# Designing an antibody Fv against a Coraliomargarita sinensis protein

The target is a soluble ligand binding domain-containing protein from Coraliomargarita sinensis, possibly just one domain of it. Its site consists largely of loops, including the C-terminal tail, alongside strand and helix residues.

Target: MVTVLGHGVVEGKEGHYYFKTGYTLRQLLTDGTVELIKYPARVIRIQRESDKKKIISVDRKKLIEDPNIDGFTLKEGDIIYITEPFL

Starting Fv: VH: EVQLVESGGGVVQPGGSLRLSCVASGFTFDDSRGNWVRQAPGKGLEWVAFVRYDTSRKYYAESVRGRFTISRDDSKNTVFLQMDSLRPEDTAIYYCAKIERDDDDDDEEHRSNHWGQGTLVTVSS VL: QSALTQPASVSGSPGQSITISCTGTTSDVDDLDEVSWYQQHPGKAPKAIIFDTDERHSGISNRFSGSKFGNTASLTISGLQAEDEADYYCAADDLEERALFGGGTKVTVL

Predicted structure:
């Protein structure tokens, strides 16, 4: 189970998402599971339960558009922040 | 052609109020985020306020929170800034800025970011 | 107060490349957020040049390029021309609470 938060997620769609082993962030963003606003931030931030002090940054544009980029395998307890830019 | 035009600036005494308007032409605000950015004479740019396209979220710089209110009226294609309890340090040119992003198509990765010409607000006795 | 640090000035000769840095302070993140860049000639409104760190706005010359490494974004102007003499500002968001501008960099063409 992962948690998706931030104002880049459509209102009411923040929360917990269940997944099977081997599921990736690319899949989460592209298979209709998570609904994003029209203009979400390009950088997605991930906090991992195994190292809560380290924030992992993922380029959403490259993740979705470049099949040669690793899809970013999700782990139990991941917190995924998708924000809304102002400027 | 796309234009943003600010109005409502002027000279006011400390403690006074002004209401700024930003009218868009050549496009609509309905999918855009509205920002006010100010520039004091001889100084850099300072972000002031943000309103989401659906008005669900509004944010303010700490220096103006509680005194300024951002709003929008999509029927008039206009973003507003209500400025109350004005102080001398609020003296600046106030710019309206609009950011468009398109995440549907590679040909549309170019984005228009439009700024108005600014409207001068002077707060002095 | 700006949380994005830019050099006060950068200068170069016509035809050279110059780079303007924009460094964020990070309390909870290893990388800088997406950065936008704005050009402002004296007496004029700002003009957007770069969004999403490295994407040029429509009509912006390919002499302008953006990049990011770690907590520092950079604007590079290649083939420097007299009309590039202006103030340049970076901007970024801070955890969905506010937007911030850097203090600005004056570019002088010698």
């Amino acid at each position: 189970m992962v948690t998706v938060l931030g104002h880049g997620v459509v209102e009411g769609k923040e929360g917990h998402y269940y997944f099977k082993t081997g599921y990736t962030l690319r899949q989460l963003l592209t298979d209709g599971t998570v609904e994003l606003i029209k203009y979400p931030a390009r950088v997605i931030r991930i906090q991992r339960e195994s190292d809560k002090k380290k924030i992992i940054s993922v380029d959403r544009k490259k993740l979705i558009e470049d099949p040669n980029i690793d899809g970013f395998t999700l782990k139990e307890g991941d917190i995924i922040y998708i924000t809304e830019p102002f400027l | 052609e796309v234009q943003l035009v600010e109005s409502g600036g002027g000279v006011v005494q400390p403690g006074g109020s002004l209401r700024l308007s930003c009218v868009a032409s050549g496009f609509t605000f309905d999918d855009s985020r509205g920002n006010w950015v100010r520039q004091a004479p001889g100084k850099g740019l300072e972000w002031v306020a943000f309103v989401r396209y659906d008005t669900s979220r509004k944010y303010y710089a700490e220096s103006v929170r509680g005194r300024f209110t951002i709003s929008r009226d999509d029927s008039k294609n206009t973003v507003f800034l209500q400025m109350d309890s004005l102080r001398p340090e609020d003296t600046a040119i106030y710019y309206c800025a609009k950011i468009e992003r398109d995440d549907d198509d590679d040909d549309e990765e170019h984005r228009s970011n439009h700024w108005g010409q600014g409207t001068l607000v002077t707060v002095s006795s | 107060q700006s949380a994005l640090t830019q050099p006060a000035s950068v200068s170069g000769s016509p035809g050279q490349s110059i780079t303007i840095s924009c460094t964020g302070t990070t309390s909870d993140v290893d990388d800088l957020d997406e950065v936008s860049w704005y050009q402002q000639h004296p007496g004029k409104a700002p003009k957007a040049i770069i969004f999403d760190t490295d994407e040029r706005h429509s009509g912006i010359s390919n002499r302008f390029s953006g990049s990011k490494f770690g907590n520092t974004a950079s604007l590079t102007i290649s083939g420097l021309q007299a009309e590039d003499e202006a103030d340049y500002y970076c901007a970024a968001d801070d955890l969905e609470e506010r937007a911030l501008f850097g203090g600005g960099t004056k570019v002088t063409v010698l």

HC and LC mark the antibody's heavy and light chains, each numbered sequentially, and unprefixed residues belong to the target. Each design is compared with the template, the best design so far. All structures and binding effects are computed and would need experiments to confirm them.

## Design 1

Swapping HC aspartate 102 to glutamate, LC glutamate 34 to aspartate and LC aspartate 93 to glutamine gives a predicted gain. In CDR-L1, the shorter LC Asp34 adds hydrogen bonds to the Arg42 and Val43 backbone. In CDR-L3, LC Gln93 stays against Pro85 and Phe86 and bonds to the Glu84 backbone, plausibly easier without a negative charge. HC Glu102 makes no steady contact. The pose shifts, and this becomes the template.

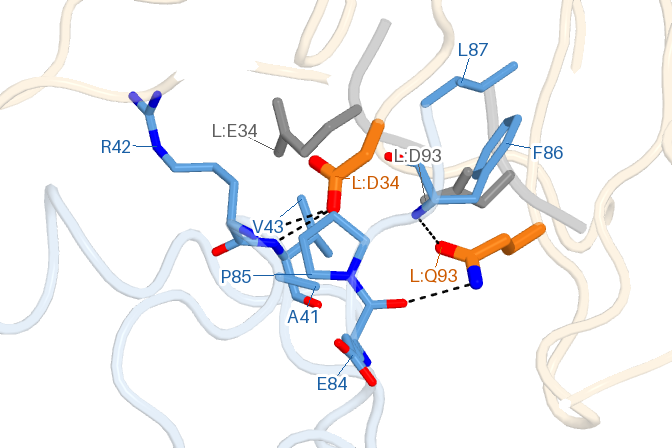
LC aspartate 93 to glutamine and glutamate 34 to aspartate near Arg42, Val43 and Glu84 to Phe86, with old side chains gray, new ones orange and target residues blue. Throughout, dashed lines are the polar contacts of just the one model drawn; the text counts only contacts that most of the models share.

## Design 2

HC arginine 57 to glutamate and HC aspartate 107 to arginine bring a large predicted loss. HC Arg57, in CDR-H2, rests against His7 and Glu11, whereas the glutamate pairs with Arg45 in a shifted pose. HC Arg107 removes a like-charge pairing with Glu65 but finds no partner. The new salt bridge apparently cannot offset the disruption.

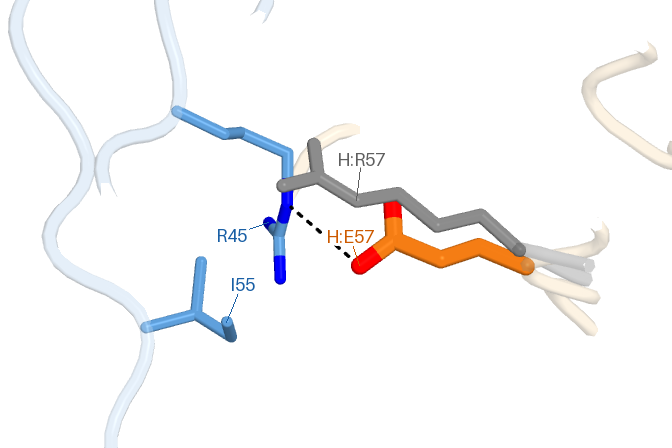
HC arginine 57 to glutamate near Arg45 and Ile55, with the old binder overlaid on the new pose.

## Design 3

With LC aspartate 33 to lysine and LC alanine 91 to serine, the predicted effect is strongly negative. LC Asp33 contacts Val43, Arg45 and Ser57. Lysine loses all of these, probably repelled by Arg45, and neighbouring LC Asp34 lets go of Val43. The more polar LC Ser91 only grazes Phe86, which the alanine packs against.

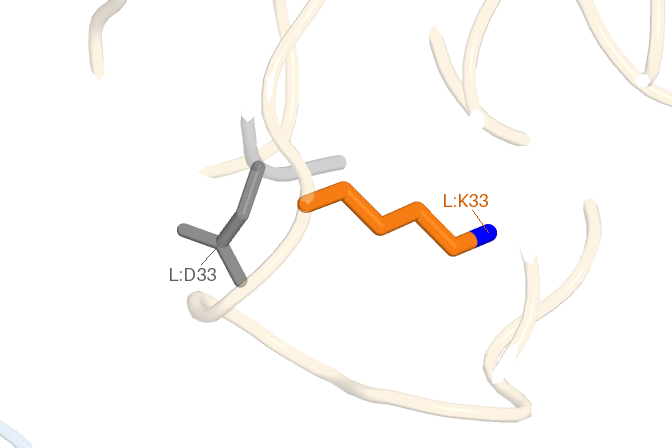
LC aspartate 33 to lysine, with the old binder overlaid on the new pose and no target residue near enough to draw.

## Design 4

A predicted loss follows HC aspartate 107 to asparagine and LC glutamate 97 to isoleucine. LC Glu97, in CDR-L3, hydrogen bonds to His7 and the Glu84 backbone. Isoleucine cannot do this with its side chain and settles against Phe86, likely a poor trade. HC Asn107 sheds the charge near Glu65 but only brushes Lys61.

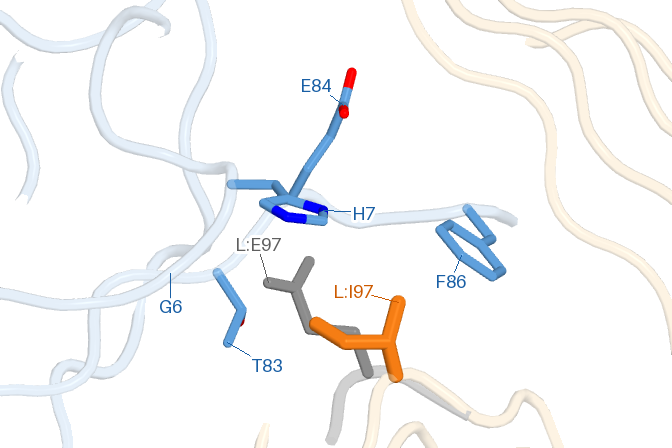
LC glutamate 97 to isoleucine near His7, Thr83, Glu84 and Phe86.

## Design 5

HC aspartate 107 to tryptophan with LC valine 29 to glutamate yields a predicted loss. The bulky HC Trp107, in CDR-H3, hardly reaches Lys61. LC Val29 sits loosely by Lys53, Lys54 and Ile55, and glutamate finds no lasting partner there despite the lysines. These small contact changes do not explain the result.

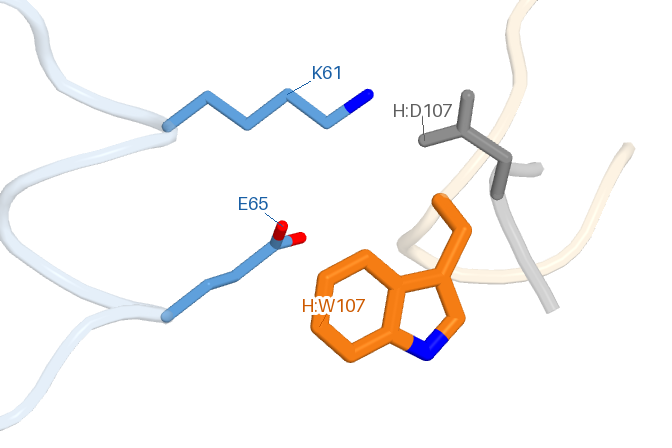
HC aspartate 107 to tryptophan near Lys61 and Glu65.

## Design 6

For HC arginine 33 to histidine and LC glutamate 97 to asparagine, the predicted effect is negative. The pose shifts, and HC His33, in CDR-H1, lacks the arginine's salt bridge to Glu84 and bond to the Pro85 backbone. The shorter LC Asn97 loses the glutamate's hydrogen bonds. Both swaps thin the polar contacts around Glu84, so either could contribute.

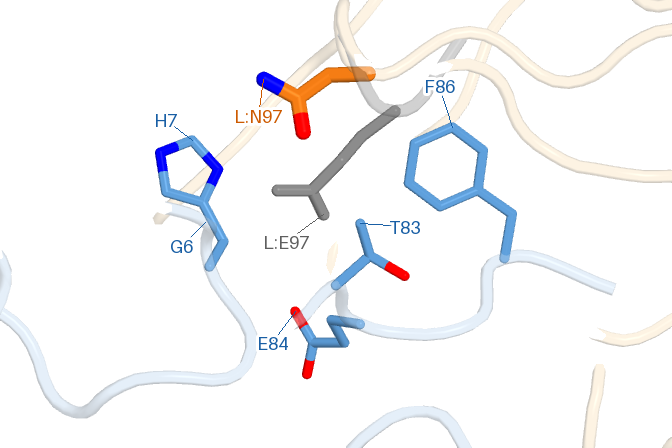
LC glutamate 97 to asparagine near His7, Thr83, Glu84 and Phe86.

## Design 7

HC arginine 33 to histidine, now with LC aspartate 33 to glutamate, produces a predicted gain. Here HC His33 hydrogen bonds to Glu84. The longer LC Glu33 gives up the Arg45 salt bridge but lies along Val43, Arg45 and Ser57, keeping the Ser57 bond. HC Trp47, Phe50 and Tyr59 also close on Phe86. This is the new template, and the contrast with design 6 suggests the histidine's value depends on its surroundings.

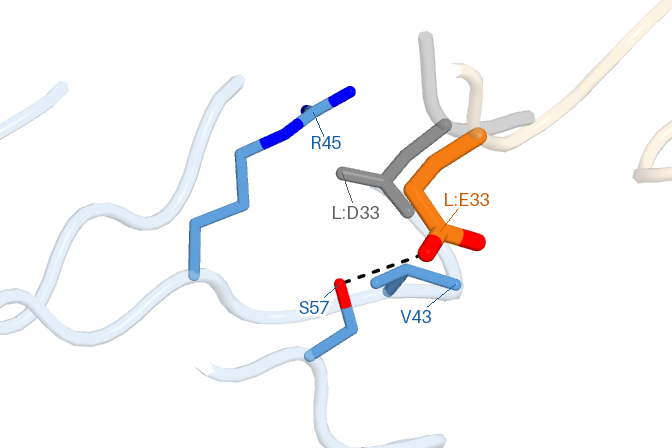
LC aspartate 33 to glutamate near Val43, Arg45 and Ser57.

## Design 8

Changing HC isoleucine 99 to lysine and LC arginine 98 to glycine causes a large predicted loss. HC Ile99, in CDR-H3, packs against Leu87. Lysine touches Phe86 as well, but probably pays for putting a charge among hydrophobic side chains. LC position 98 has little contact either way, though glycine may loosen CDR-L3.

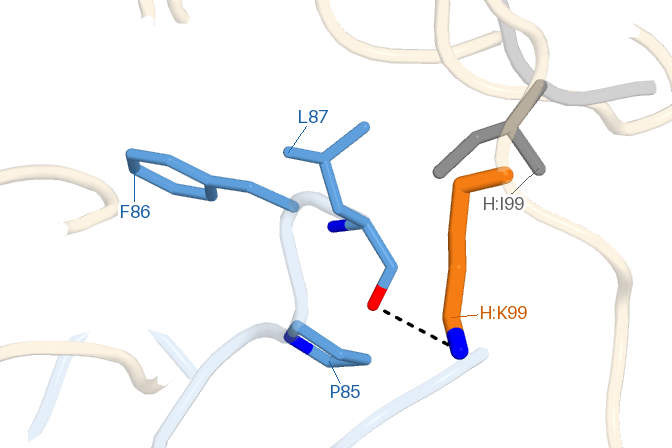
HC isoleucine 99 to lysine near Pro85, Phe86 and Leu87.

## Design 9

HC phenylalanine 50 to tyrosine and HC tyrosine 59 to arginine leave predicted binding about unchanged. In CDR-H2, HC Tyr50 preserves the ring contact with Phe86, while HC Arg59 loses the tyrosine's hold on His7 and Phe86. New bonds from HC His33 and HC Arg101 to the Pro85 backbone may compensate. The template stays.

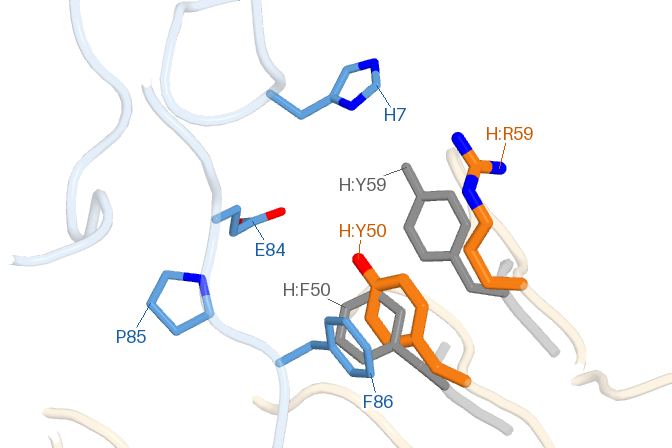
HC phenylalanine 50 to tyrosine and tyrosine 59 to arginine near His7, Glu84 and Phe86.

## Design 10

The predicted effect of LC aspartate 30 to glycine and LC aspartate 34 to glutamate is strongly negative. Glycine removes a salt bridge to Arg45. LC Glu34 loses the aspartate's packing and backbone bond at Val43, suggesting that length matters here as well as charge. The bond from LC Glu33 to Ser57 also disappears.

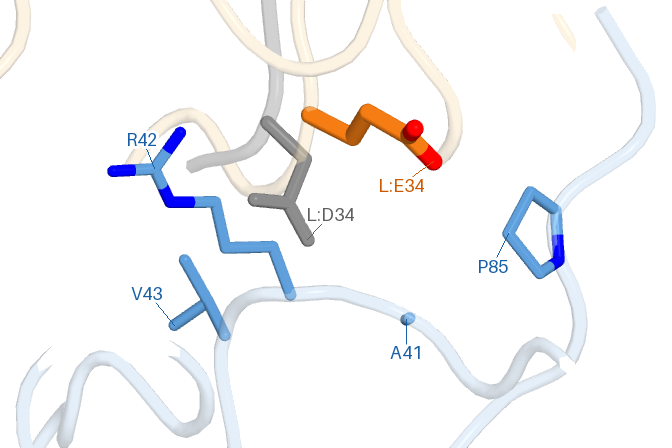
LC aspartate 34 to glutamate near Ala41, Arg42, Val43 and Pro85.

## Design 11

LC aspartate 52 to tyrosine plus LC glutamine 93 to leucine gives a large predicted loss. Leucine still touches Phe86 but cannot make the glutamine's bonds to the Glu84 and Phe86 backbone. In CDR-L2, LC Tyr52 stays against Arg42 and bonds to the Pro40 backbone, but removes a negative charge beside that arginine. Either change could be costly.

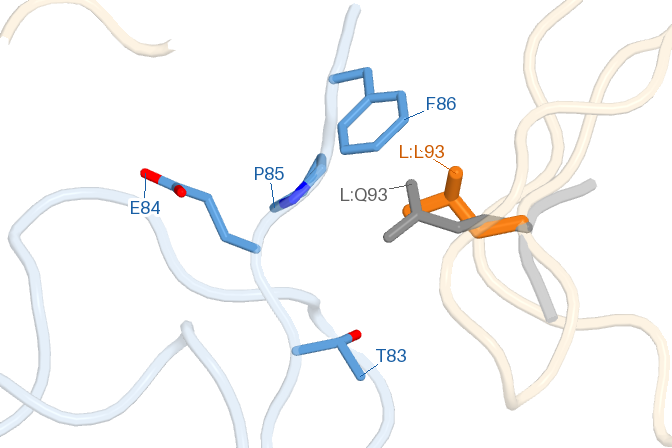
LC glutamine 93 to leucine near Thr83, Glu84, Pro85 and Phe86.

## Design 12

A large predicted loss accompanies HC arginine 57 to asparagine and HC glutamate 108 to serine. The small HC Asn57 keeps a hydrogen bond to His7 but no longer packs against it. HC Ser108 forfeits a salt bridge to Lys61. As the pose shifts, CDR-H3 also loses packing on Tyr39, which may add to the cost.

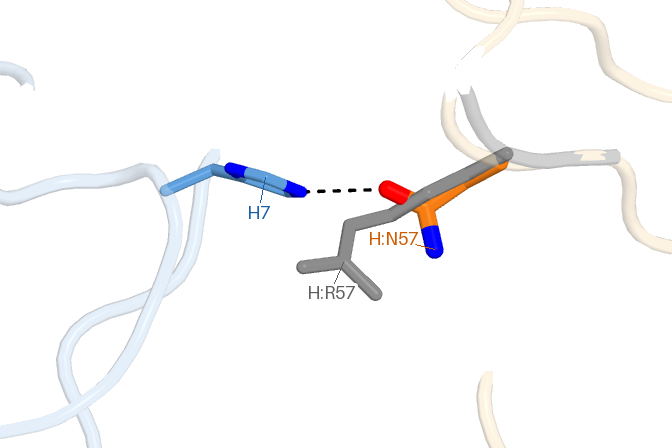
HC arginine 57 to asparagine near His7, with the old binder overlaid on the new pose.

## Design 13

HC arginine 57 to tyrosine and LC alanine 99 to tyrosine result in a predicted gain. HC Tyr57 keeps the packing against His7 and hydrogen bonds to Glu84 instead of His7. In CDR-L3, LC Tyr99 packs against Phe86 and Leu87, where alanine hardly reaches, and plausibly fills spare room around the hydrophobic tail. Both swaps enter the template.

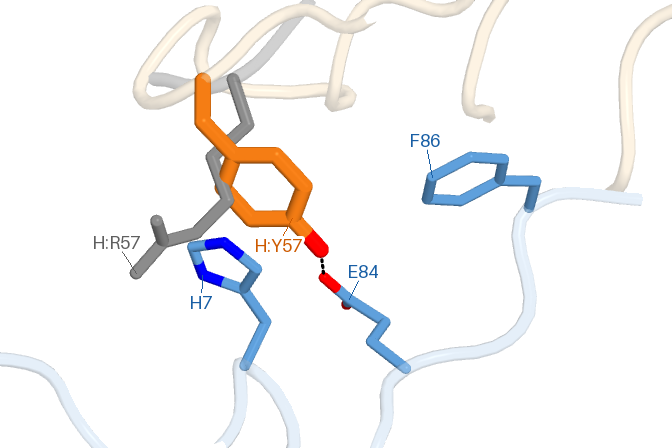
HC arginine 57 to tyrosine near His7, Glu84 and Phe86.

## Design 14

With HC isoleucine 99 to asparagine and LC glutamine 93 to tyrosine, the predicted loss is large. HC Asn99 still meets Leu87, but like the earlier lysine it offers a polar group to a nonpolar partner. LC Tyr93 bonds to the Leu87 backbone instead of Glu84's. Its bulk may also disturb its neighbours, since LC contacts with Arg45 and Tyr81 disappear.

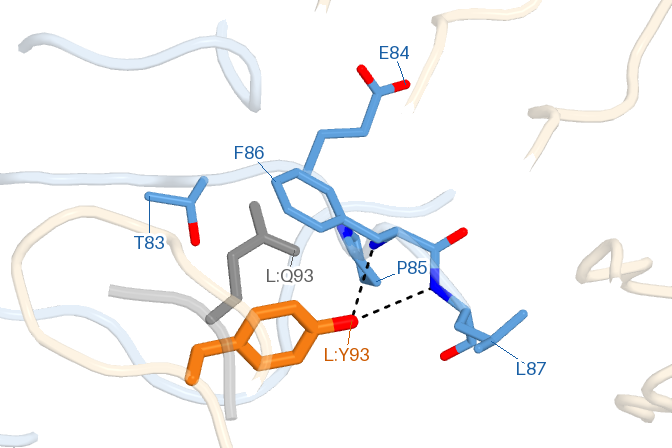
LC glutamine 93 to tyrosine beside Thr83 through Leu87.

## Design 15

HC arginine 52 to serine, LC glutamate 33 to serine and LC tyrosine 99 to phenylalanine have a strongly negative predicted effect. HC Ser52 loses the salt bridge to Glu84, and LC Ser33 no longer reaches Arg45 or Ser57. The pose shifts. LC Phe99 retains the Phe86 and Leu87 packing, so the serines are the likelier causes.

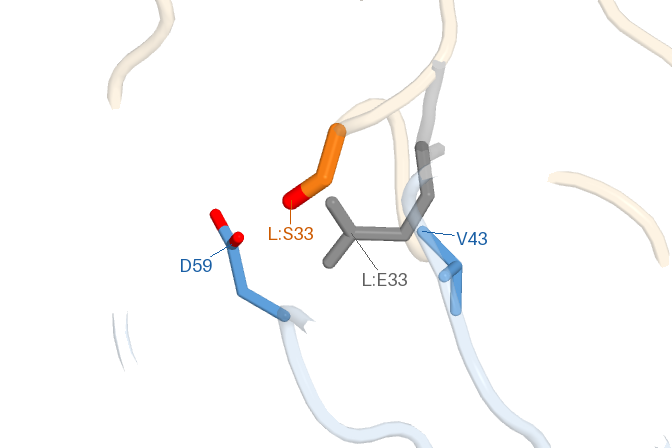
LC glutamate 33 to serine near Val43 and Asp59, with the old binder overlaid on the new pose.

## The final design

Design 13 is the best overall, with a large predicted gain over the start and a confidently modelled interface. It carries HC His33, Tyr57 and Glu102, and LC Glu33, Asp34, Gln93 and Tyr99.

Final Fv: VH: EVQLVESGGGVVQPGGSLRLSCVASGFTFDDSHGNWVRQAPGKGLEWVAFVRYDTSYKYYAESVRGRFTISRDDSKNTVFLQMDSLRPEDTAIYYCAKIEREDDDDDEEHRSNHWGQGTLVTVSS VL: QSALTQPASVSGSPGQSITISCTGTTSDVDDLEDVSWYQQHPGKAPKAIIFDTDERHSGISNRFSGSKFGNTASLTISGLQAEDEADYYCAAQDLEERYLFGGGTKVTVL

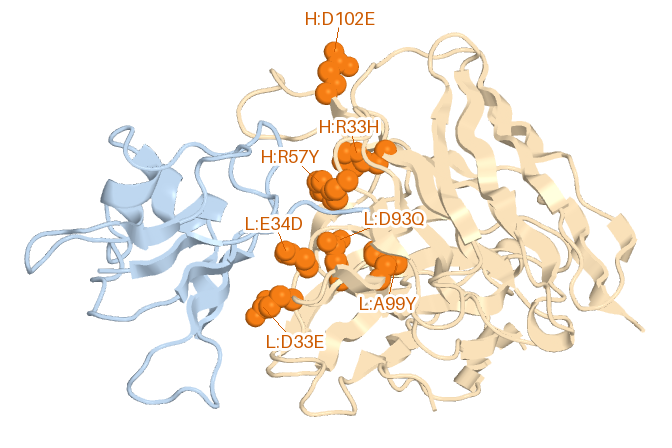
The final complex, with the target pale blue, the binder pale orange and side chains that differ from the start as orange spheres.

## What the target wants

Because the swaps come in groups, these preferences are inferred. The predictions favor enclosing Phe86 and Leu87 with aromatic and aliphatic side chains, as HC Trp47, HC Phe50, HC Ile99 and LC Tyr99 do. Beside them, Glu84 and the tail's backbone suit polar partners such as HC His33, HC Arg52 and LC Gln93. At HC 57 they favor a side chain large enough to pack against His7, with tyrosine also bonding to Glu84.

Around Arg42, Val43 and Arg45, the predictions favor acidic LC residues of fitting length, glutamate at 33 and aspartate at 34. CDR-H3 completes the interface by covering Tyr39 and pairing HC Glu108 with Lys61.

They disfavor designs with polar or charged residues at HC 99, leucine or tyrosine at LC 93, lysine or serine at LC 33, or small replacements for salt-bridging residues. Designs that replace LC Glu97 or HC Asp107 also show predicted losses, even though the latter sits near a like charge on Glu65.